# Designing a nanobody against a Burkholderiaceae DUF3717 protein

The starting design is a nanobody (VHH) that sits across helices and an adjoining loop of its target, a DUF3717 domain-containing protein from Burkholderiaceae. Every structure and binding effect described here is computed rather than measured.

Target sequence: MKANYSIADIEQAINYWTSHQAADSNLSLCPAARVLANIYGEMIYRRETSVAADALNGEQSRAIETALHQMELGLAP

Starting nanobody: QLQLVESGGGLVQAGGSMRLSCAASRNIITNPTGWHRQAPGKQRELVAKIFLGNTNYADSVKGRFTISRDNTKNTVYLQMNSLKVEDTAVYYCAALDPSSDTDYWGQGTQVTVSS

Structure prediction before any mutation:
């Protein structure tokens, strides 16, 4: 487990969750992608390049850790 | 608020190509963005969407249309190749605010494909 996640880590995790999603009738994000997109947007707004791992709630932590682990294994969502 | 302005539409012959542009009034890195179209008498349909490194397309346009983004210009593009008469529609740019789940829409640009 990392002590901090970089803005690049957050972006990669969002890309993981949004990859291979079927085109549907709207622009909506799945729950994991949405919670990470909100973190990403807050970081952009505040001009922050990292976030402490212990500042994330359980849903956020699961979203990013699952993505990073699956990408290490070469797996898709 | 986010404003979106489409451009690039017009008249083109079947088999031709056209590129649409959607200029955003601010940075849209954090906004899923896409193109919809509405032909006369039909419901509006999603054509293509892009967010960060991911793109998705409607089956009817796969292999012919390409969505792309230039973050330095706050602009999203739709490259349309091998155009068909059935692609005739008003094309709308849209972007999602994921924090409020609210869409922003442009005014639309007409694309007319003649045989």

Numbering runs sequentially along each chain, without an antibody scheme. In the binder's CDR1, Ile29 and Thr30 rest on target Tyr40, and Pro32 on target Leu29. In CDR2, Phe51 and Leu52 cover a largely hydrophobic patch around target Ile14, Gly53 and Asn54 hydrogen-bond to target Asn15, and Lys49 forms a salt bridge with target Asp24. In CDR3, Leu96 meets target Leu27, Pro98 lies against target Leu29 and Ala37, and the Ser99 backbone hydrogen-bonds to target Asn38.

Each trial is compared with the reference, the best design so far, beginning with this one.

Trial 1. With asparagine in place of Ser99 and leucine in place of Asp101, both in CDR3, computed binding goes down. Asn99 still hydrogen-bonds to target Asn38, and Leu101, like the aspartate, only grazes target Arg34. The cost may be indirect, since binder Leu52 loses target Glu11 and binder Pro98 loses target Ala37.

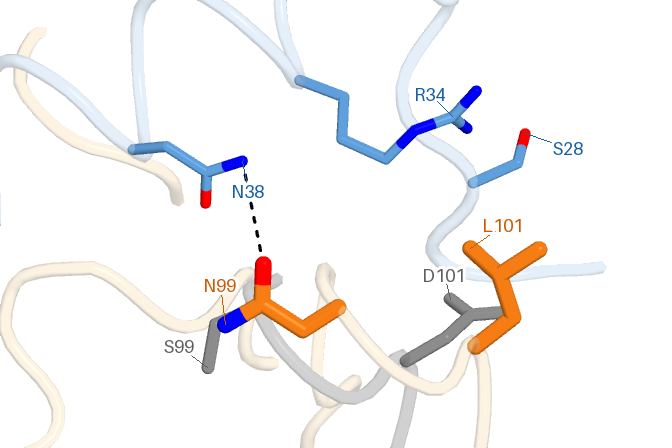
Ser99 to asparagine and Asp101 to leucine near target Asn38 and Arg34, with old side chains gray, new ones orange and target residues blue. Here and below, any dashes link polar atoms that lie close in one sampled model; the discussion ignores those that don't recur across predictions.

Trial 2. Glutamate in place of Leu52 in CDR2 and methionine in place of Ala94 in CDR3 give a far poorer predicted binder. No reliable pose emerges. Leu52 covers target Glu11, Ile14 and Tyr40, so glutamate plausibly sacrifices hydrophobic contact and brings like charges together. Enlarging Ala94, which just reaches target Leu27, may also contribute.

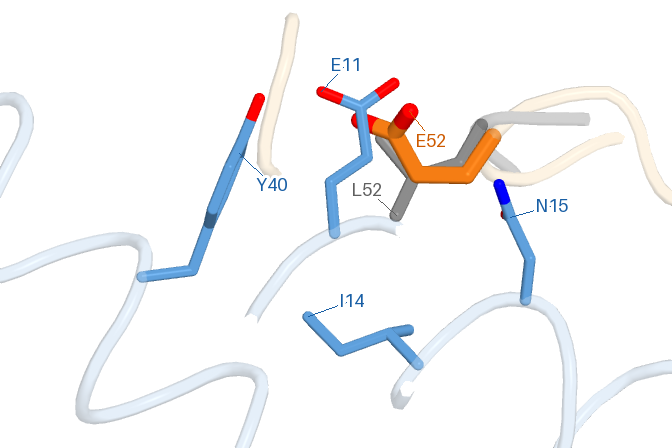
Leu52 to glutamate, laid onto the earlier pose, with target Glu11, Ile14 and Tyr40.

Trial 3. Alanine in place of Thr30 in CDR1 is predicted to boost binding. Threonine touches target Tyr40 and Gly41, whereas alanine touches only the tyrosine. Glycine leaves a helix's backbone exposed, and a small partner may fit more comfortably there. Ala30 enters the reference.

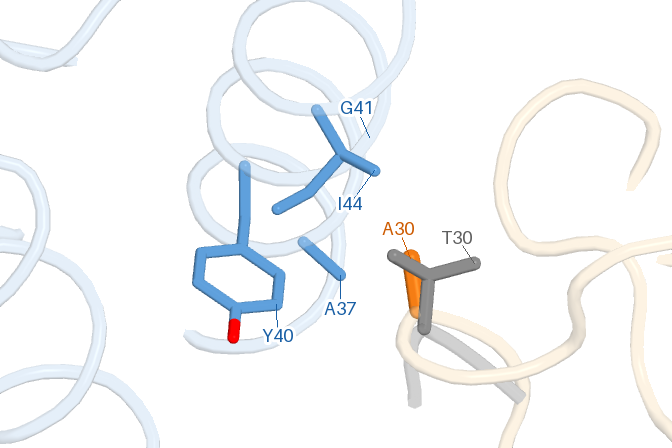
Thr30 to alanine beside target Tyr40 and Gly41.

Trial 4. A design with aspartate in place of Gly53 in CDR2 and tyrosine in place of Asp103 in CDR3 outperforms the reference in silico. Asp53 keeps the backbone hydrogen bond to target Asn15 and adds a side-chain bond and packing. Where Asp103 hardly reaches target Leu27, Tyr103 lies against it and hydrogen-bonds to its backbone. Binder His36 and Leu52 also gain contact with target Leu27 and Asn15, respectively. Either replacement could be responsible, and both are carried forward.

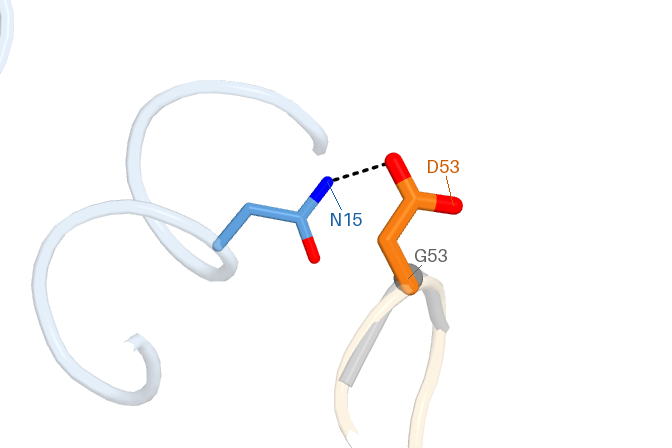
Gly53 to aspartate beside target Asn15.

Trial 5. Isoleucine in place of Ala30 and glycine in place of Asp53 send computed binding sharply down. Ile30 touches target Gly41 instead of Tyr40, and Gly53 holds target Asn15 through its backbone alone. The contacts just gained by binder His36 and Leu52 disappear. Both added bulk and the missing aspartate may matter.

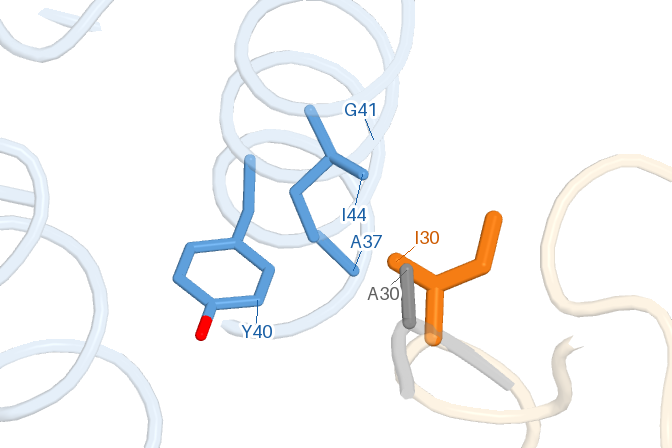
Ala30 to isoleucine near target Tyr40, Gly41 and Ile44.

Trial 6. Methionine in place of Ala30 and asparagine in place of Asp53 are predicted to diminish binding greatly. Met30 likewise shifts to target Gly41, while Asn53 leaves target Asn15 for a hydrogen bond to Glu11. A new salt bridge between binder Asp101 and target Arg34 does not compensate. Bulk at position 30 may again unsettle the fit.

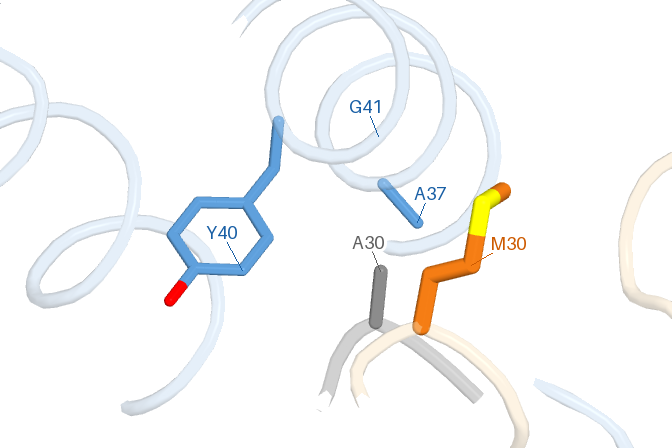
Ala30 to methionine near target Ala37, Tyr40 and Gly41.

Trial 7. Valine in place of Leu52 and aspartate in place of Ser99 leave computed binding about level, and the reference stands. Val52 keeps target Ile14 and Asn15 and trades Tyr40 for Glu11, suggesting that a shorter hydrophobic residue can serve. Asp99 loses the hydrogen bond to target Asn38, and binder Lys49 loses its salt bridge. The contacts do not explain why these losses cost so little.

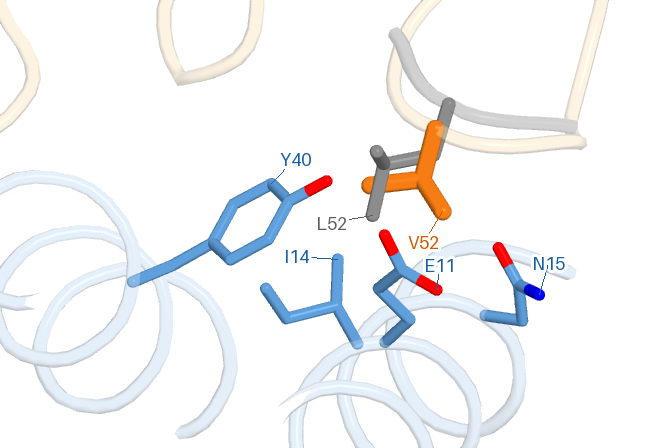
Leu52 to valine among target Glu11, Ile14, Asn15 and Tyr40.

Trial 8. With tyrosine in place of Asp101 and lysine in place of Tyr103, the design underperforms in silico. Tyr101 gains packing against target Arg34 and a bond to the backbone of target Leu29. Lys103 still touches target Leu27 but bonds to Asn26 instead, and binder His36 loses that leucine. An aromatic ring beside Leu27 may be worth more than the new contacts.

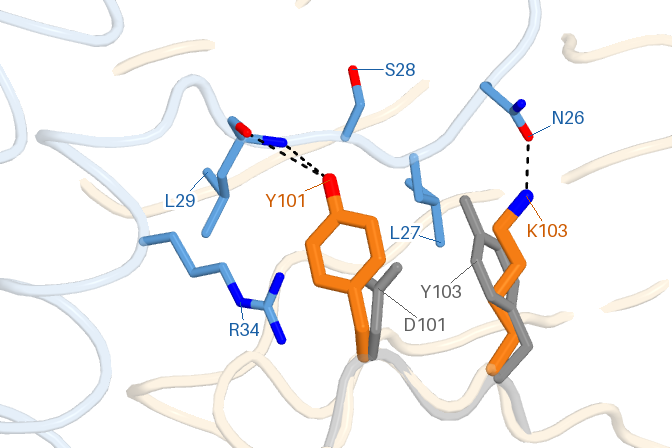
Tyr103 to lysine and Asp101 to tyrosine, with target Asn26, Leu27, Leu29 and Arg34.

Trial 9. Phenylalanine in place of Lys49 and serine in place of Asn54, both in CDR2, make a much poorer predicted binder. The variant cannot be placed with confidence. Phenylalanine cannot reproduce lysine's salt bridge to target Asp24 or its bond to the backbone of target Asn26, a plausible cause. Serine may also fall short of asparagine's bonds to target Asn15 and Thr18.

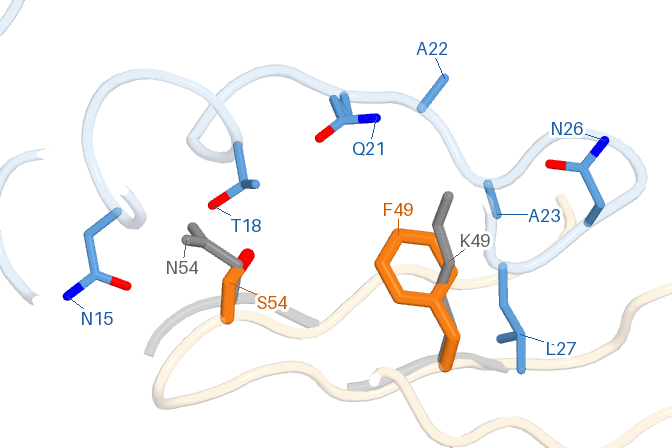
Asn54 to serine and Lys49 to phenylalanine, laid onto the earlier pose, with target Asn15, Thr18, Asn26 and Leu27.

Trial 10. Phenylalanine in place of Ile29 in CDR1, together with aspartate in place of Ser99, is predicted to diminish binding. Phe29 keeps target Tyr40 and adds Ile44, while Asp99 retains the backbone bond to target Asn38 and now rests against it. These added contacts offer no explanation for the decline.

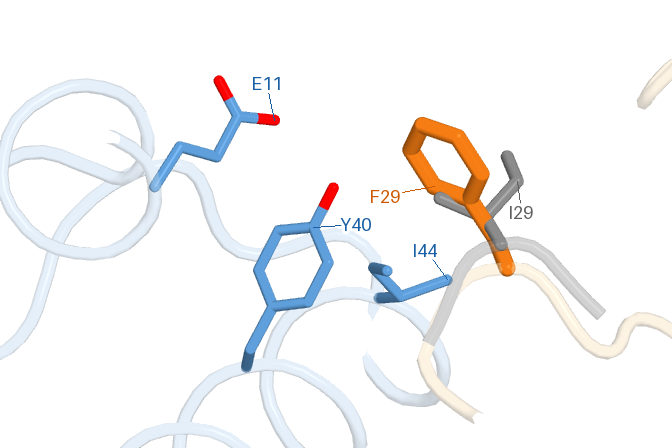
Ile29 to phenylalanine near target Tyr40 and Ile44.

Trial 11. With tryptophan in place of Leu96 and glutamine in place of Asp101, both in CDR3, computed binding is essentially unchanged. The large ring extends beyond target Leu27 to Ser28, Leu29 and Arg34, and Gln101 settles against that arginine. There appears to be room for bulk here without an evident reward, and neither replacement is kept.

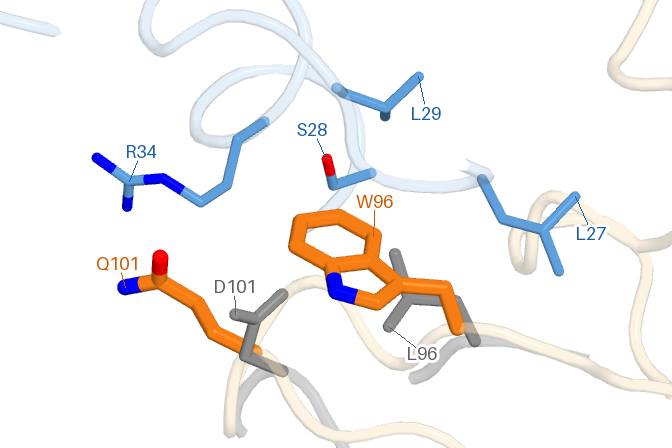
Leu96 to tryptophan and Asp101 to glutamine, with target Leu27, Ser28, Leu29 and Arg34.

Trial 12. Leucine in place of Asn54 underperforms by a wide margin in silico. It touches target Asn15, but asparagine's hydrogen bonds to Asn15 and Thr18 are gone. Neighboring binder residues suffer too: Leu52 loses its contact with target Asn15, and Asp53 its backbone bond. This lone replacement suggests that position 54 needs a polar group to seat CDR2 on the helix.

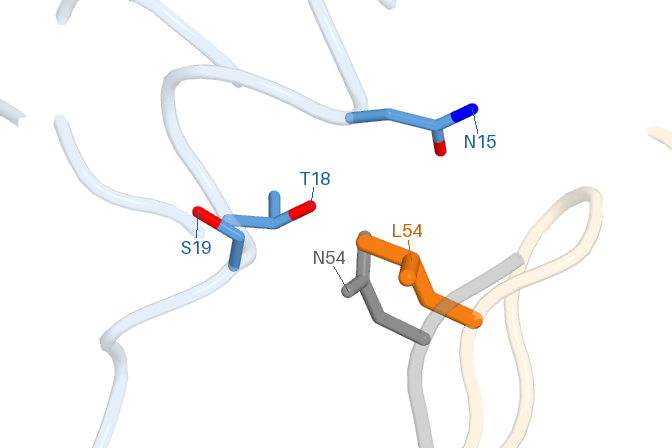
Asn54 to leucine beside target Asn15, Thr18 and Ser19.

Trial 13. Asparagine in place of Pro32 in CDR1 and serine in place of Asp53 bring a steep fall in computed binding. Asn32 keeps target Leu29 and adds packing and a hydrogen bond at Leu27. Ser53 preserves the bonds to target Asn15 but not the packing. Losing proline's rigidity or aspartate's fit may outweigh the gains.

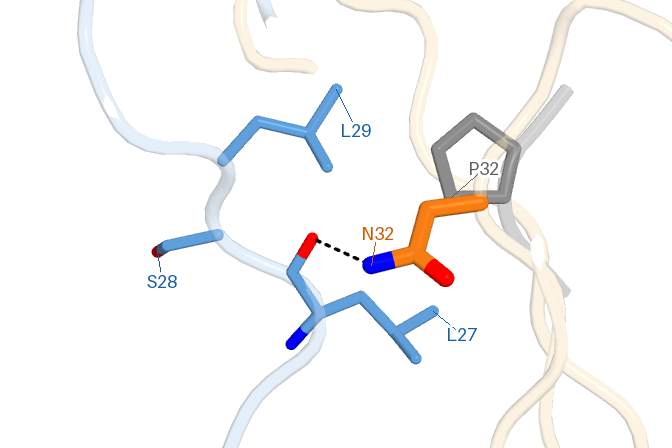
Pro32 to asparagine near target Leu27, Ser28 and Leu29.

Trial 14. The design with tryptophan in place of Pro32 and tyrosine in place of Asp101 is a far poorer predicted binder. Its pose is too uncertain to interpret. Because Tyr101 is compatible with a pose in trial 8, suspicion falls on tryptophan, which may be too large for proline's spot against target Leu29.

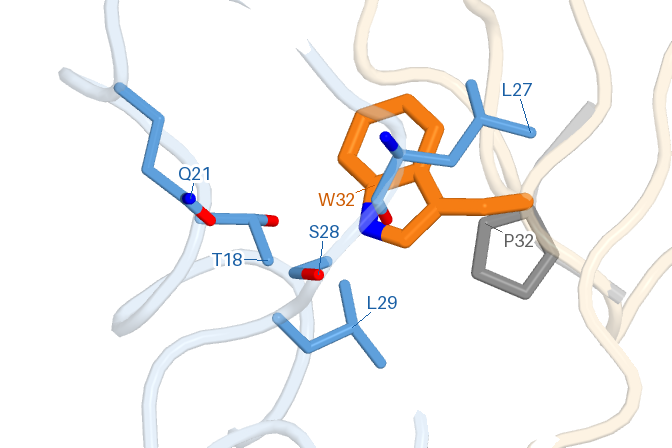
Pro32 to tryptophan, laid onto the earlier pose, with target Thr18, Leu27 and Leu29.

Trial 15. Tryptophan in place of Thr33 in CDR1 and tyrosine in place of Pro98 in CDR3 are predicted to diminish binding severely. Position 33 only brushes target Leu27 either way. Tyr98 bonds to the backbone of target Ala37 and spreads onto Leu29 and Asn38, but binder Ser99 loses its bond to Asn38 and binder Ile29 leaves target Tyr40. The larger residues may distort the loops.

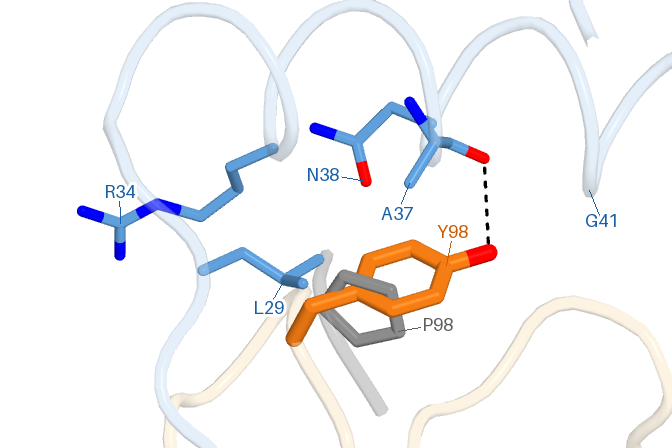
Pro98 to tyrosine among target Leu29, Ala37 and Asn38.

Trial 16. With threonine in place of Asn54 and glutamine in place of Ser99, computed binding goes up. Thr54 gives up target Asn15 and Ser19 but keeps the hydrogen bond and packing at Thr18, which leucine loses in trial 12. That points to Thr18 as the more important partner. Gln99 retains the backbone bond to target Asn38 and adds packing. Their contributions cannot be separated, and both join the reference.

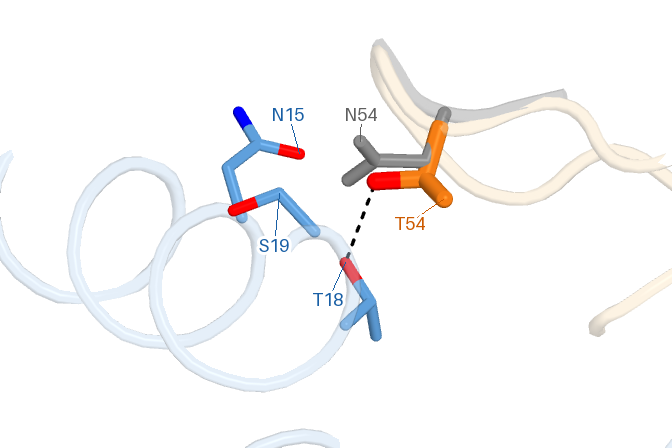
Asn54 to threonine beside target Asn15, Thr18 and Ser19.

The best design carries Ala30, Asp53, Thr54, Gln99 and Tyr103. It is a far better predicted binder than the starting nanobody, and its interface is modelled with confidence.

Final sequence: QLQLVESGGGLVQAGGSMRLSCAASRNIIANPTGWHRQAPGKQRELVAKIFLDTTNYADSVKGRFTISRDNTKNTVYLQMNSLKVEDTAVYYCAALDPQSDTYYWGQGTQVTVSS

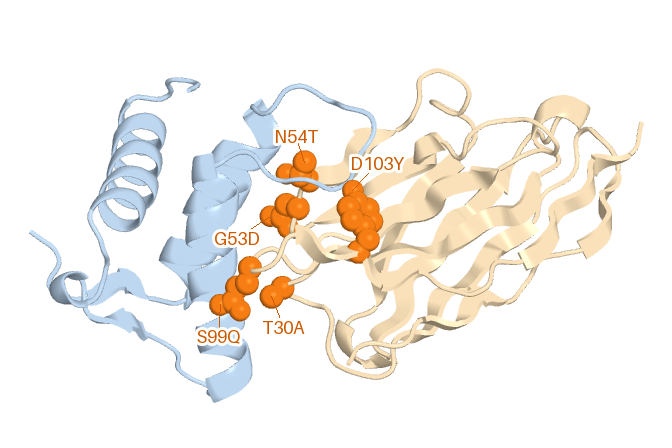
The final complex, with the target pale blue, the binder pale orange and side chains that differ from the start as orange spheres.

Against this target, the predictions favor a hydrophobic center with polar anchors. Binder Phe51 and an aliphatic residue at 52 cover the patch around target Ile14, while Lys49 pairs with target Asp24. Aspartate at binder position 53 engages target Asn15, and a hydrogen-bonding residue at 54, such as threonine, holds target Thr18. Small alanine suits position 30 beside target Tyr40, tyrosine at 103 suits target Leu27, and glutamine at 99 fits against target Asn38. Of the retained replacements, only Ala30 shows its predicted benefit in isolation.

The predictions disfavor leucine at binder position 54. Less directly, through paired replacements, they also argue against bulk at 30, negative charge at 52, and giving up Lys49, Asp53, Tyr103 or the prolines at 32 and 98. They favor preserving this fit over adding large side chains that merely touch more of the target.